A glutamate in a loop of the target, a Cupin type-2 domain-containing protein, stood out at this site: the starting 82-residue minibinder surrounded it with its N-terminus and its first and fourth helices. All structures and changes in binding below came from computation, not measurement.

Target sequence: MKRPGAIPTVQIDNERVKVTEWRFPPGGETGWHRHSMDYVVVPMTTGPLLLETPEGSVTSQLTRGVSYTRPEGVEHNVINPSDTEFVFVEIEIKAA

Starting binder sequence: SELLEKIMKAGQVSKEMREALIEIAGLDPKKYAPFSNNPQPDIITVAFFMHKAKEKGMSDEEILAAIKKKAPKDYEAIMAVN

That glutamate was Glu55. The site also took in the target's strand residues Leu51 and Val58 and a stretch from Tyr68 to Val74. Every mutation was made in the binder, on the best design so far.

With Tyr32Arg, predicted binding suffered. Tyr32, in helix 3, had rested against target Pro71, and the mutant could not be placed reliably. Aromatic rings stack well on proline, so a flexible, charged side chain was probably a poor substitute. Tyr32 stayed.

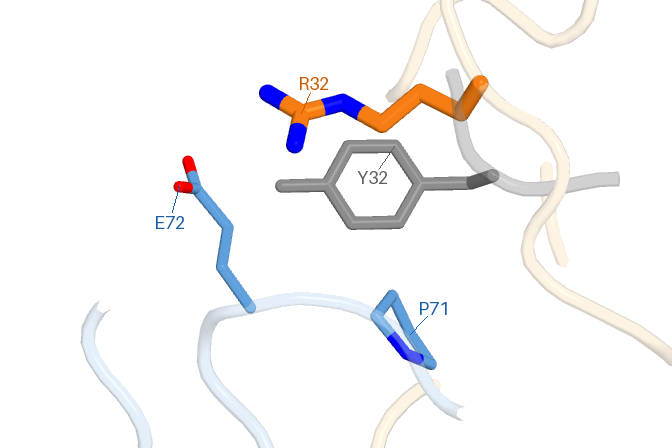
Tyr32Arg laid onto the earlier pose near target Pro71 and Glu72, with the old side chain gray, the new one orange and target residues blue. Only one of the repeated predictions is pictured each time, with dashes for its possible hydrogen bonds; the text counts only contacts that most of the models share.

For Gln40Asp + Phe48Asn + His51Glu, the computed effect on binding was unfavorable. Loop residue Gln40 had hydrogen-bonded to the backbone of target Gln61. In helix 4, Phe48 had covered target Pro71, Gly73 and Val74, while His51 had touched target Pro54 and hydrogen-bonded to Glu55. The mutant's pose was uncertain. Losing the phenyl ring was a plausible cost, but the mutations could not be judged separately, and none was kept.

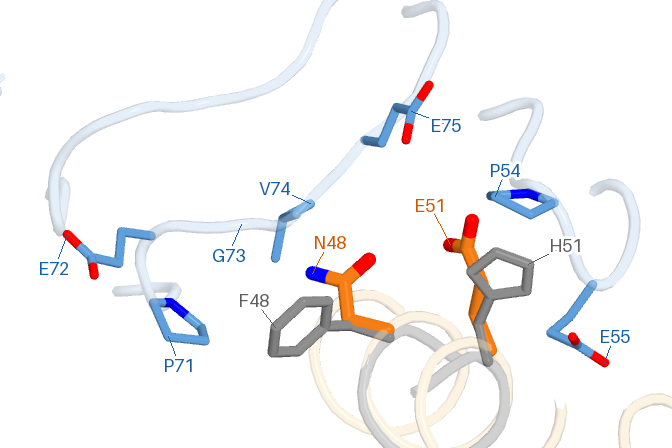
Phe48Asn and His51Glu laid onto the earlier pose, near target Pro54, Glu55 and Pro71 through Glu75.

The Ala47His mutant was expected to bind more weakly than the best design so far. The methyl group of Ala47, in helix 4, had sat against target Glu55. No dependable pose emerged for histidine, so crowding by its ring was only an inference.

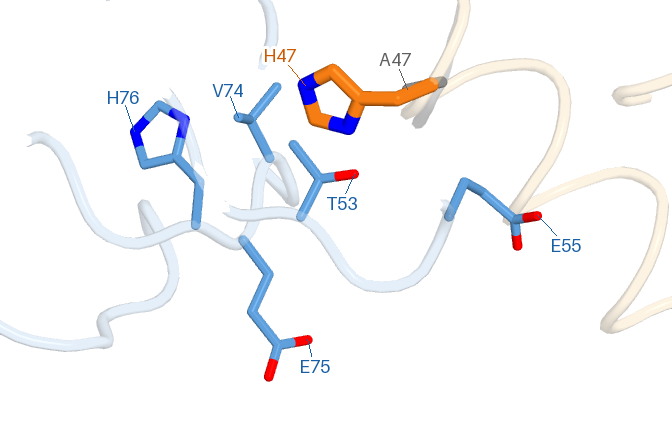
Ala47His with target Thr53, Glu55 and Val74 through His76.

As for Thr45Met, modelled binding was essentially unaffected. Thr45, in helix 4, had touched target Pro71. Where the methionine lay remained unclear, so the contacts could not explain the tolerance. The starting design remained the best so far.

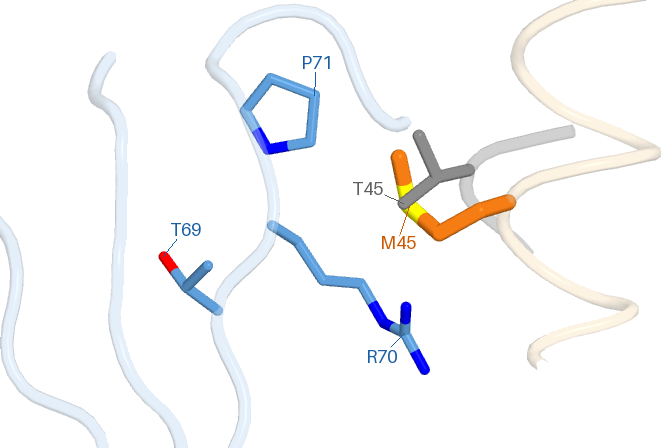
Thr45Met beside target Thr69, Arg70 and Pro71.

Met8Gln + Ile43Phe + Lys54Arg had a favorable effect on predicted binding. In helix 1, Gln8 kept methionine's contact with target Val58 and added a hydrogen bond to the Ser57 backbone. In helix 4, Phe43 met target Val58 as isoleucine had, and Arg54 preserved the salt bridge to target Glu55.

Elsewhere, binder Asp42 gained a salt bridge to target Arg70, binder Ala47 reached target Thr53, and binder Leu4 shifted from target Val58 to Gly56. Binder Pro41 lost its contacts with target Tyr68 and Arg70. An amide suits the exposed backbone of a strand, but no single mutation could be credited. All three were carried forward.

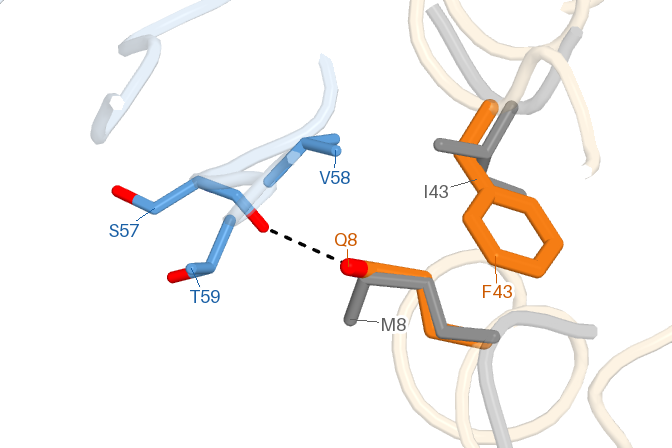
Met8Gln and Ile43Phe along target Ser57, Val58 and Thr59.

The Ile44Glu mutant was predicted to bind more strongly than the best design so far. Ile44, in helix 4, had lain against target Leu51, Val58 and Arg70. Glutamate gave up Val58 but still touched the other two, forming a salt bridge with Arg70 and a hydrogen bond to target His76. This spot looked hydrophobic, yet it held polar partners that isoleucine could not satisfy. Engaging them apparently outweighed the packing lost at binder Lys31, Phe43 and Thr45. Glu44 was kept.

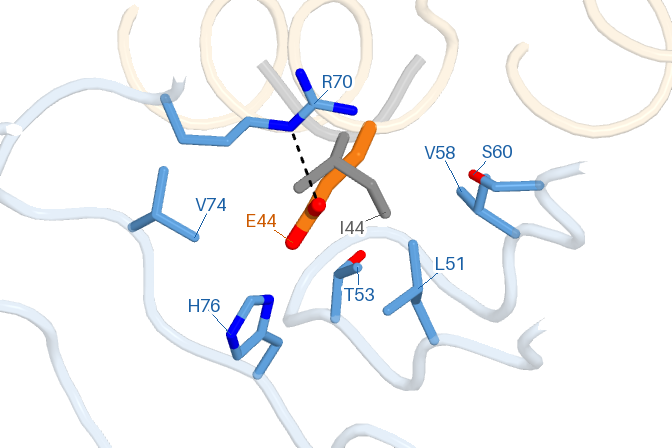
Ile44Glu among target Leu51, Val58, Arg70 and His76.

With Asp42Ser + Phe43Ile + Phe48Trp, computed binding suffered. Ser42, in a loop, lost the aspartate's salt bridge to target Arg70 and found no lasting partner. Ile43 sat against target Val58, which Phe43 by then only grazed. Trp48 kept the phenylalanine's contacts and added a hydrogen bond to the backbone of target Gly73. Binder Glu44 also lost its packing against target Arg70, and binder Gln8 its bond to target Ser57. A looser hold on Arg70 was one possible cause, though nothing isolated it. The set was dropped.

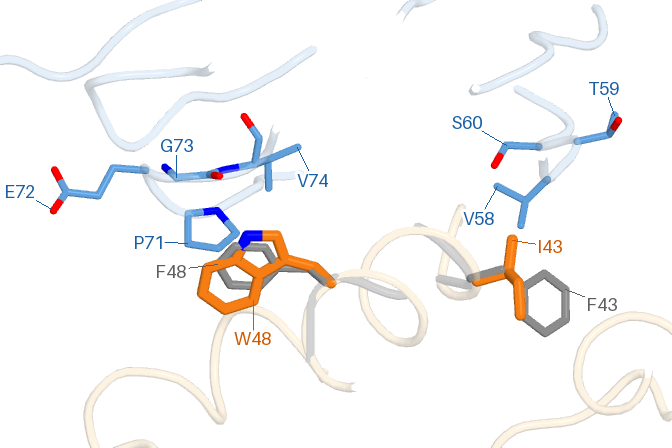
Phe48Trp and Phe43Ile with target Val58 through Ser60 and Pro71 through Val74.

For Ala47Arg, the predicted effect on binding was strongly unfavorable. Alanine had touched target Glu55, so a positive charge might have seemed a natural fit, but the mutant gave no trustworthy pose. As with histidine, the likeliest reading was too little room for a large side chain.

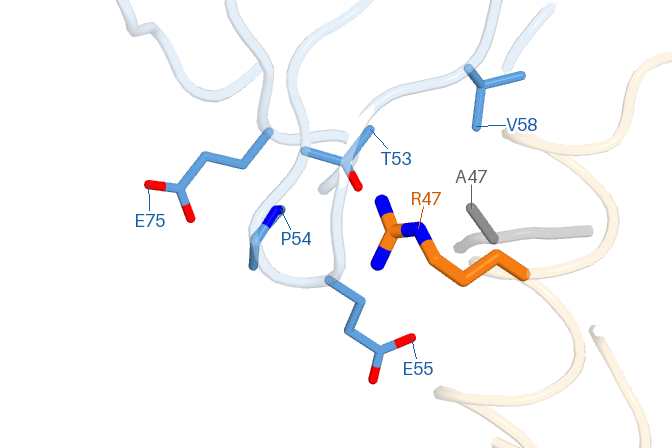
Ala47Arg near target Thr53, Pro54, Glu55, Val58 and Glu75.

The His51Glu mutant was expected to bind on par with the best design so far. Glu51 still lay against target Pro54 and Glu55, but it lost the hydrogen bond to Glu55 and came close to the like charge of target Glu75. Binder Phe43 regained target Val58. The tolerance suggested that packing mattered more here than the hydrogen bond. His51 was retained.

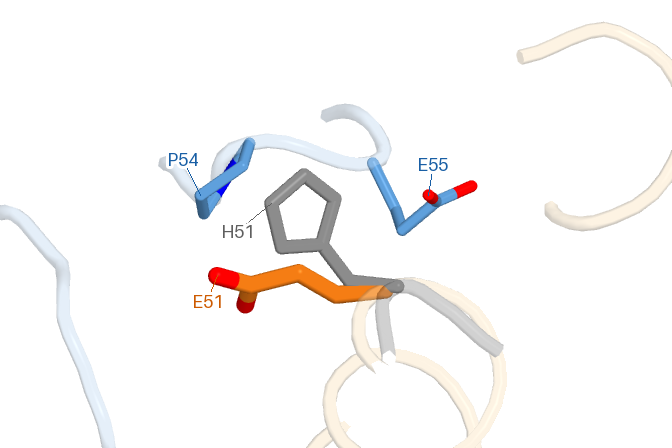
His51Glu against target Pro54 and Glu55.

In the case of Gln40Arg, predicted binding was about unchanged. Gln40 by then simply touched target Gln61, whereas arginine hydrogen-bonded to that residue's backbone and to target Thr63. Such bonds from a flexible loop may only just repay the cost of shedding water and ordering a long side chain. The mutation was not adopted.

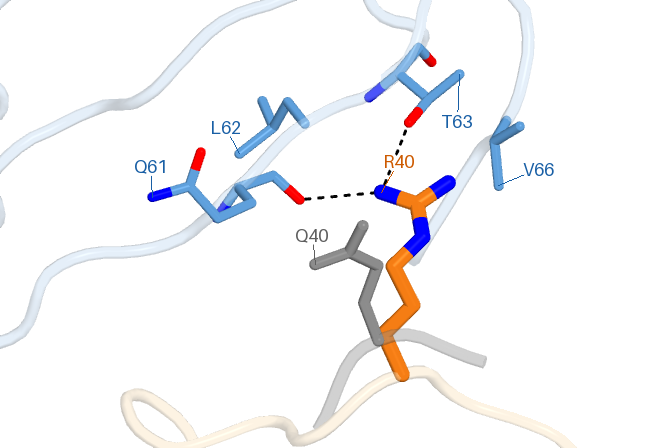
Gln40Arg beside target Gln61, Leu62, Thr63 and Val66.

Met50Arg had an unfavorable effect on modelled binding. Met50, in helix 4, had leaned on target Glu55, and arginine kept that contact while adding a salt bridge. The contacts alone did not explain the decline. Possibly Glu55, already paired with binder Arg54, had little to offer a second arginine one helical turn from the first.

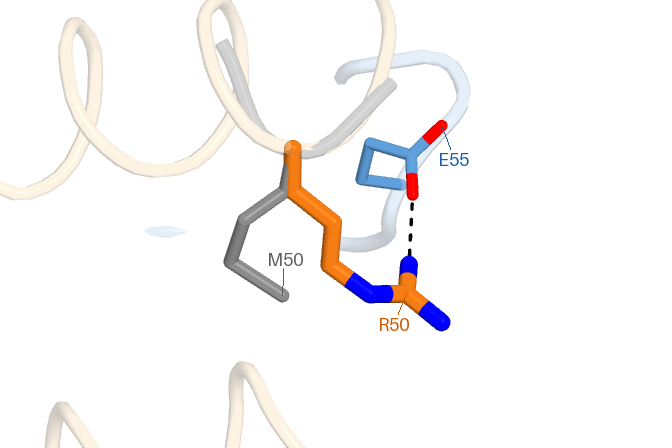
Met50Arg next to target Glu55.

The Leu4Lys mutant was predicted to bind less well than the best design so far. Leu4, in helix 1, had touched target Glu55 and Gly56. Lysine kept both, reached target Val58 and hydrogen-bonded to the Ser57 backbone. However, binder Gln8 lost its bonds to the backbone of target Ser57 and Thr59, and binder His51 lost its bond to target Glu55. The lysine seemed to win its contacts at its neighbors' expense.

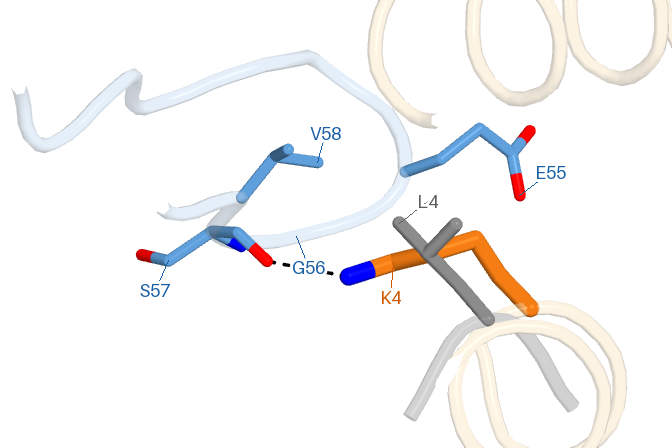
Leu4Lys along target Glu55 through Val58.

With Ala47Leu, computed binding declined. Leucine touched target Thr53 and Val58 as well as Glu55, but binder Ser1 and Met50 lost their contacts with Glu55, and binder Gln8 its bond to target Thr59. The extra bulk probably wedged the surfaces apart. Aromatic, charged and aliphatic replacements had now all fared worse than alanine, which pointed to size as the constraint.

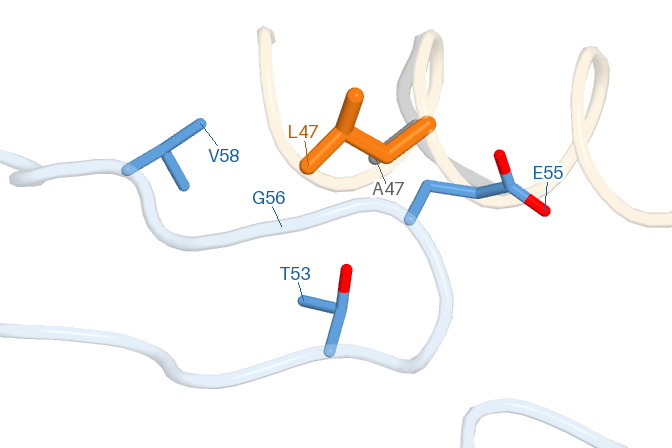
Ala47Leu among target Thr53, Glu55, Gly56 and Val58.

For Arg54Lys, the predicted effect on binding was neutral. This reversion preserved the packing and salt bridge with target Glu55, although binder Ala47 lost touch with that glutamate and binder Asp60 brought a like charge near it. Either positive residue appeared to serve, hinting that Lys54Arg had contributed little to the earlier triple mutant. Arg54 stayed.

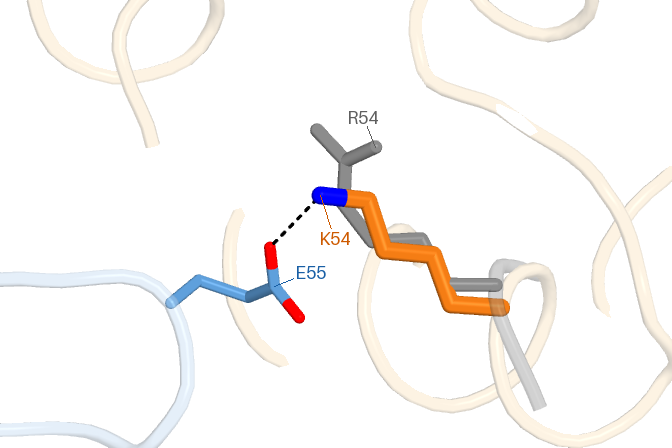
Arg54Lys next to target Glu55.

The Phe48Ala mutant was expected to show weaker binding than the best design so far. The phenyl ring had spanned target Pro71, Gly73 and Val74, whereas alanine scarcely reached Val74. Uncovering this nonpolar patch was the likely cost, and binder Gln8 also lost its bond to target Thr59.

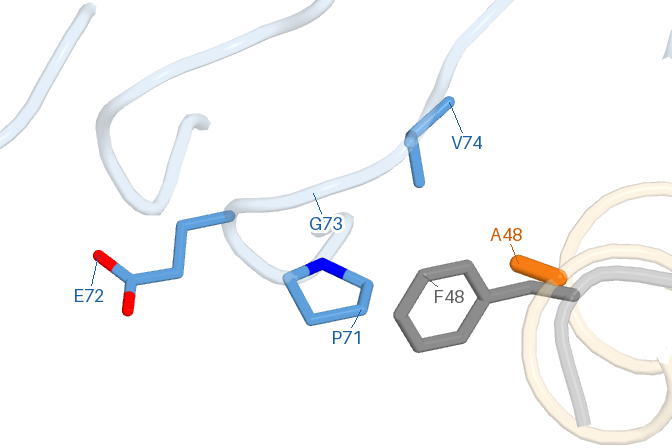
Phe48Ala facing target Pro71 through Val74.

As for Phe48Ser, predicted binding suffered. Serine touched target Val74 but left Pro71 and Gly73, and a new contact between binder Glu44 and Val74 did not make up the difference. Like alanine, a small polar side chain seemed unable to replace the broad face of the ring. Phe48 stayed.

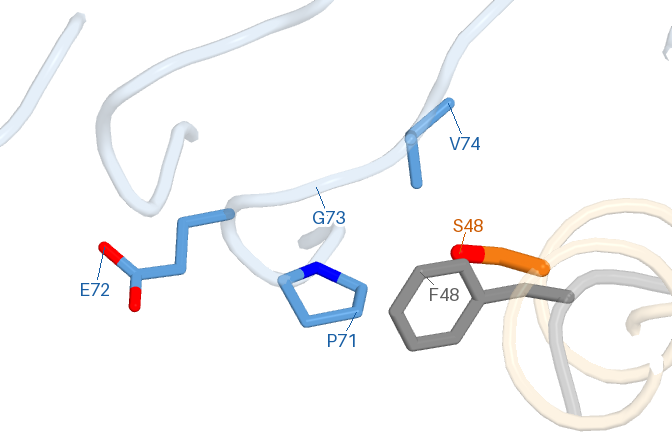
Phe48Ser facing target Pro71 through Val74.

Ser36Ile had a favorable effect on computed binding. Neither serine nor isoleucine at this loop position made a persistent contact with the target. The adjacent binder residue, Phe35, however, gained contacts with target Asp38, Thr69 and Arg70. The benefit was presumably indirect, with the branched side chain favoring a loop shape that presented Phe35 to the target. Ile36 was kept.

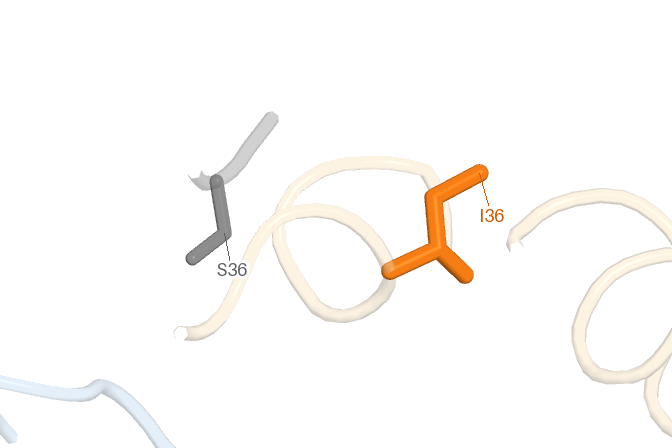
Ser36Ile with the old binder laid onto the new pose and no target residue close enough to be drawn.

The best design overall was Met8Gln + Ser36Ile + Ile43Phe + Ile44Glu + Lys54Arg. It ranked far above the start in predicted binding, and its interface was modelled with confidence.

Final binder sequence: SELLEKIQKAGQVSKEMREALIEIAGLDPKKYAPFINNPQPDFETVAFFMHKAREKGMSDEEILAAIKKKAPKDYEAIMAVN

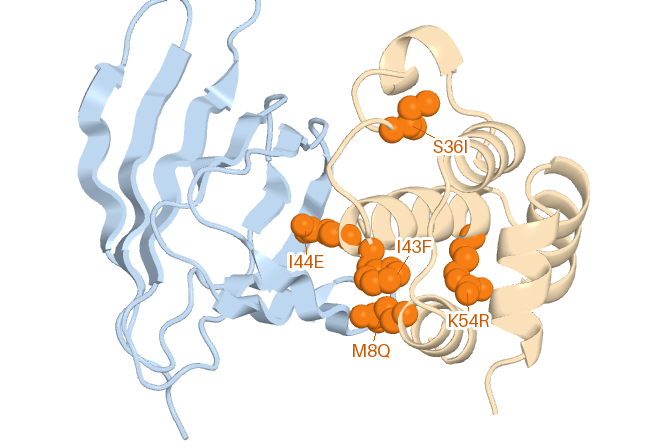
The whole final complex, with the target pale blue, the binder pale orange and the side chains that differ from the start as orange spheres.

Taken together, the predictions favored an interface built around binder helix 4. They preferred glutamate at position 44, facing target Arg70 and His76, and phenylalanine at 48, covering target Pro71, Gly73 and Val74. Around target Glu55, they favored a small alanine at binder position 47, nonpolar Leu4 and Met50, and either arginine or lysine at 54. Outside that core, they favored binder Tyr32 against target Pro71, and Ile36 beside a Phe35 that lay on the target. Binder Gln8, bonded to the target's strand backbone, Phe43 on target Val58, and Asp42, paired with target Arg70, also belonged to the best interface, though none was tested alone.

Binder positions 40, 45 and 51 each tolerated the single substitution tried. The predictions disfavored bulk at 47, small side chains at 48, and positive charges at 4, 32 or 50. Added contacts were no guarantee of better predicted binding, particularly when they displaced existing hydrogen bonds to the target between Glu55 and Thr59.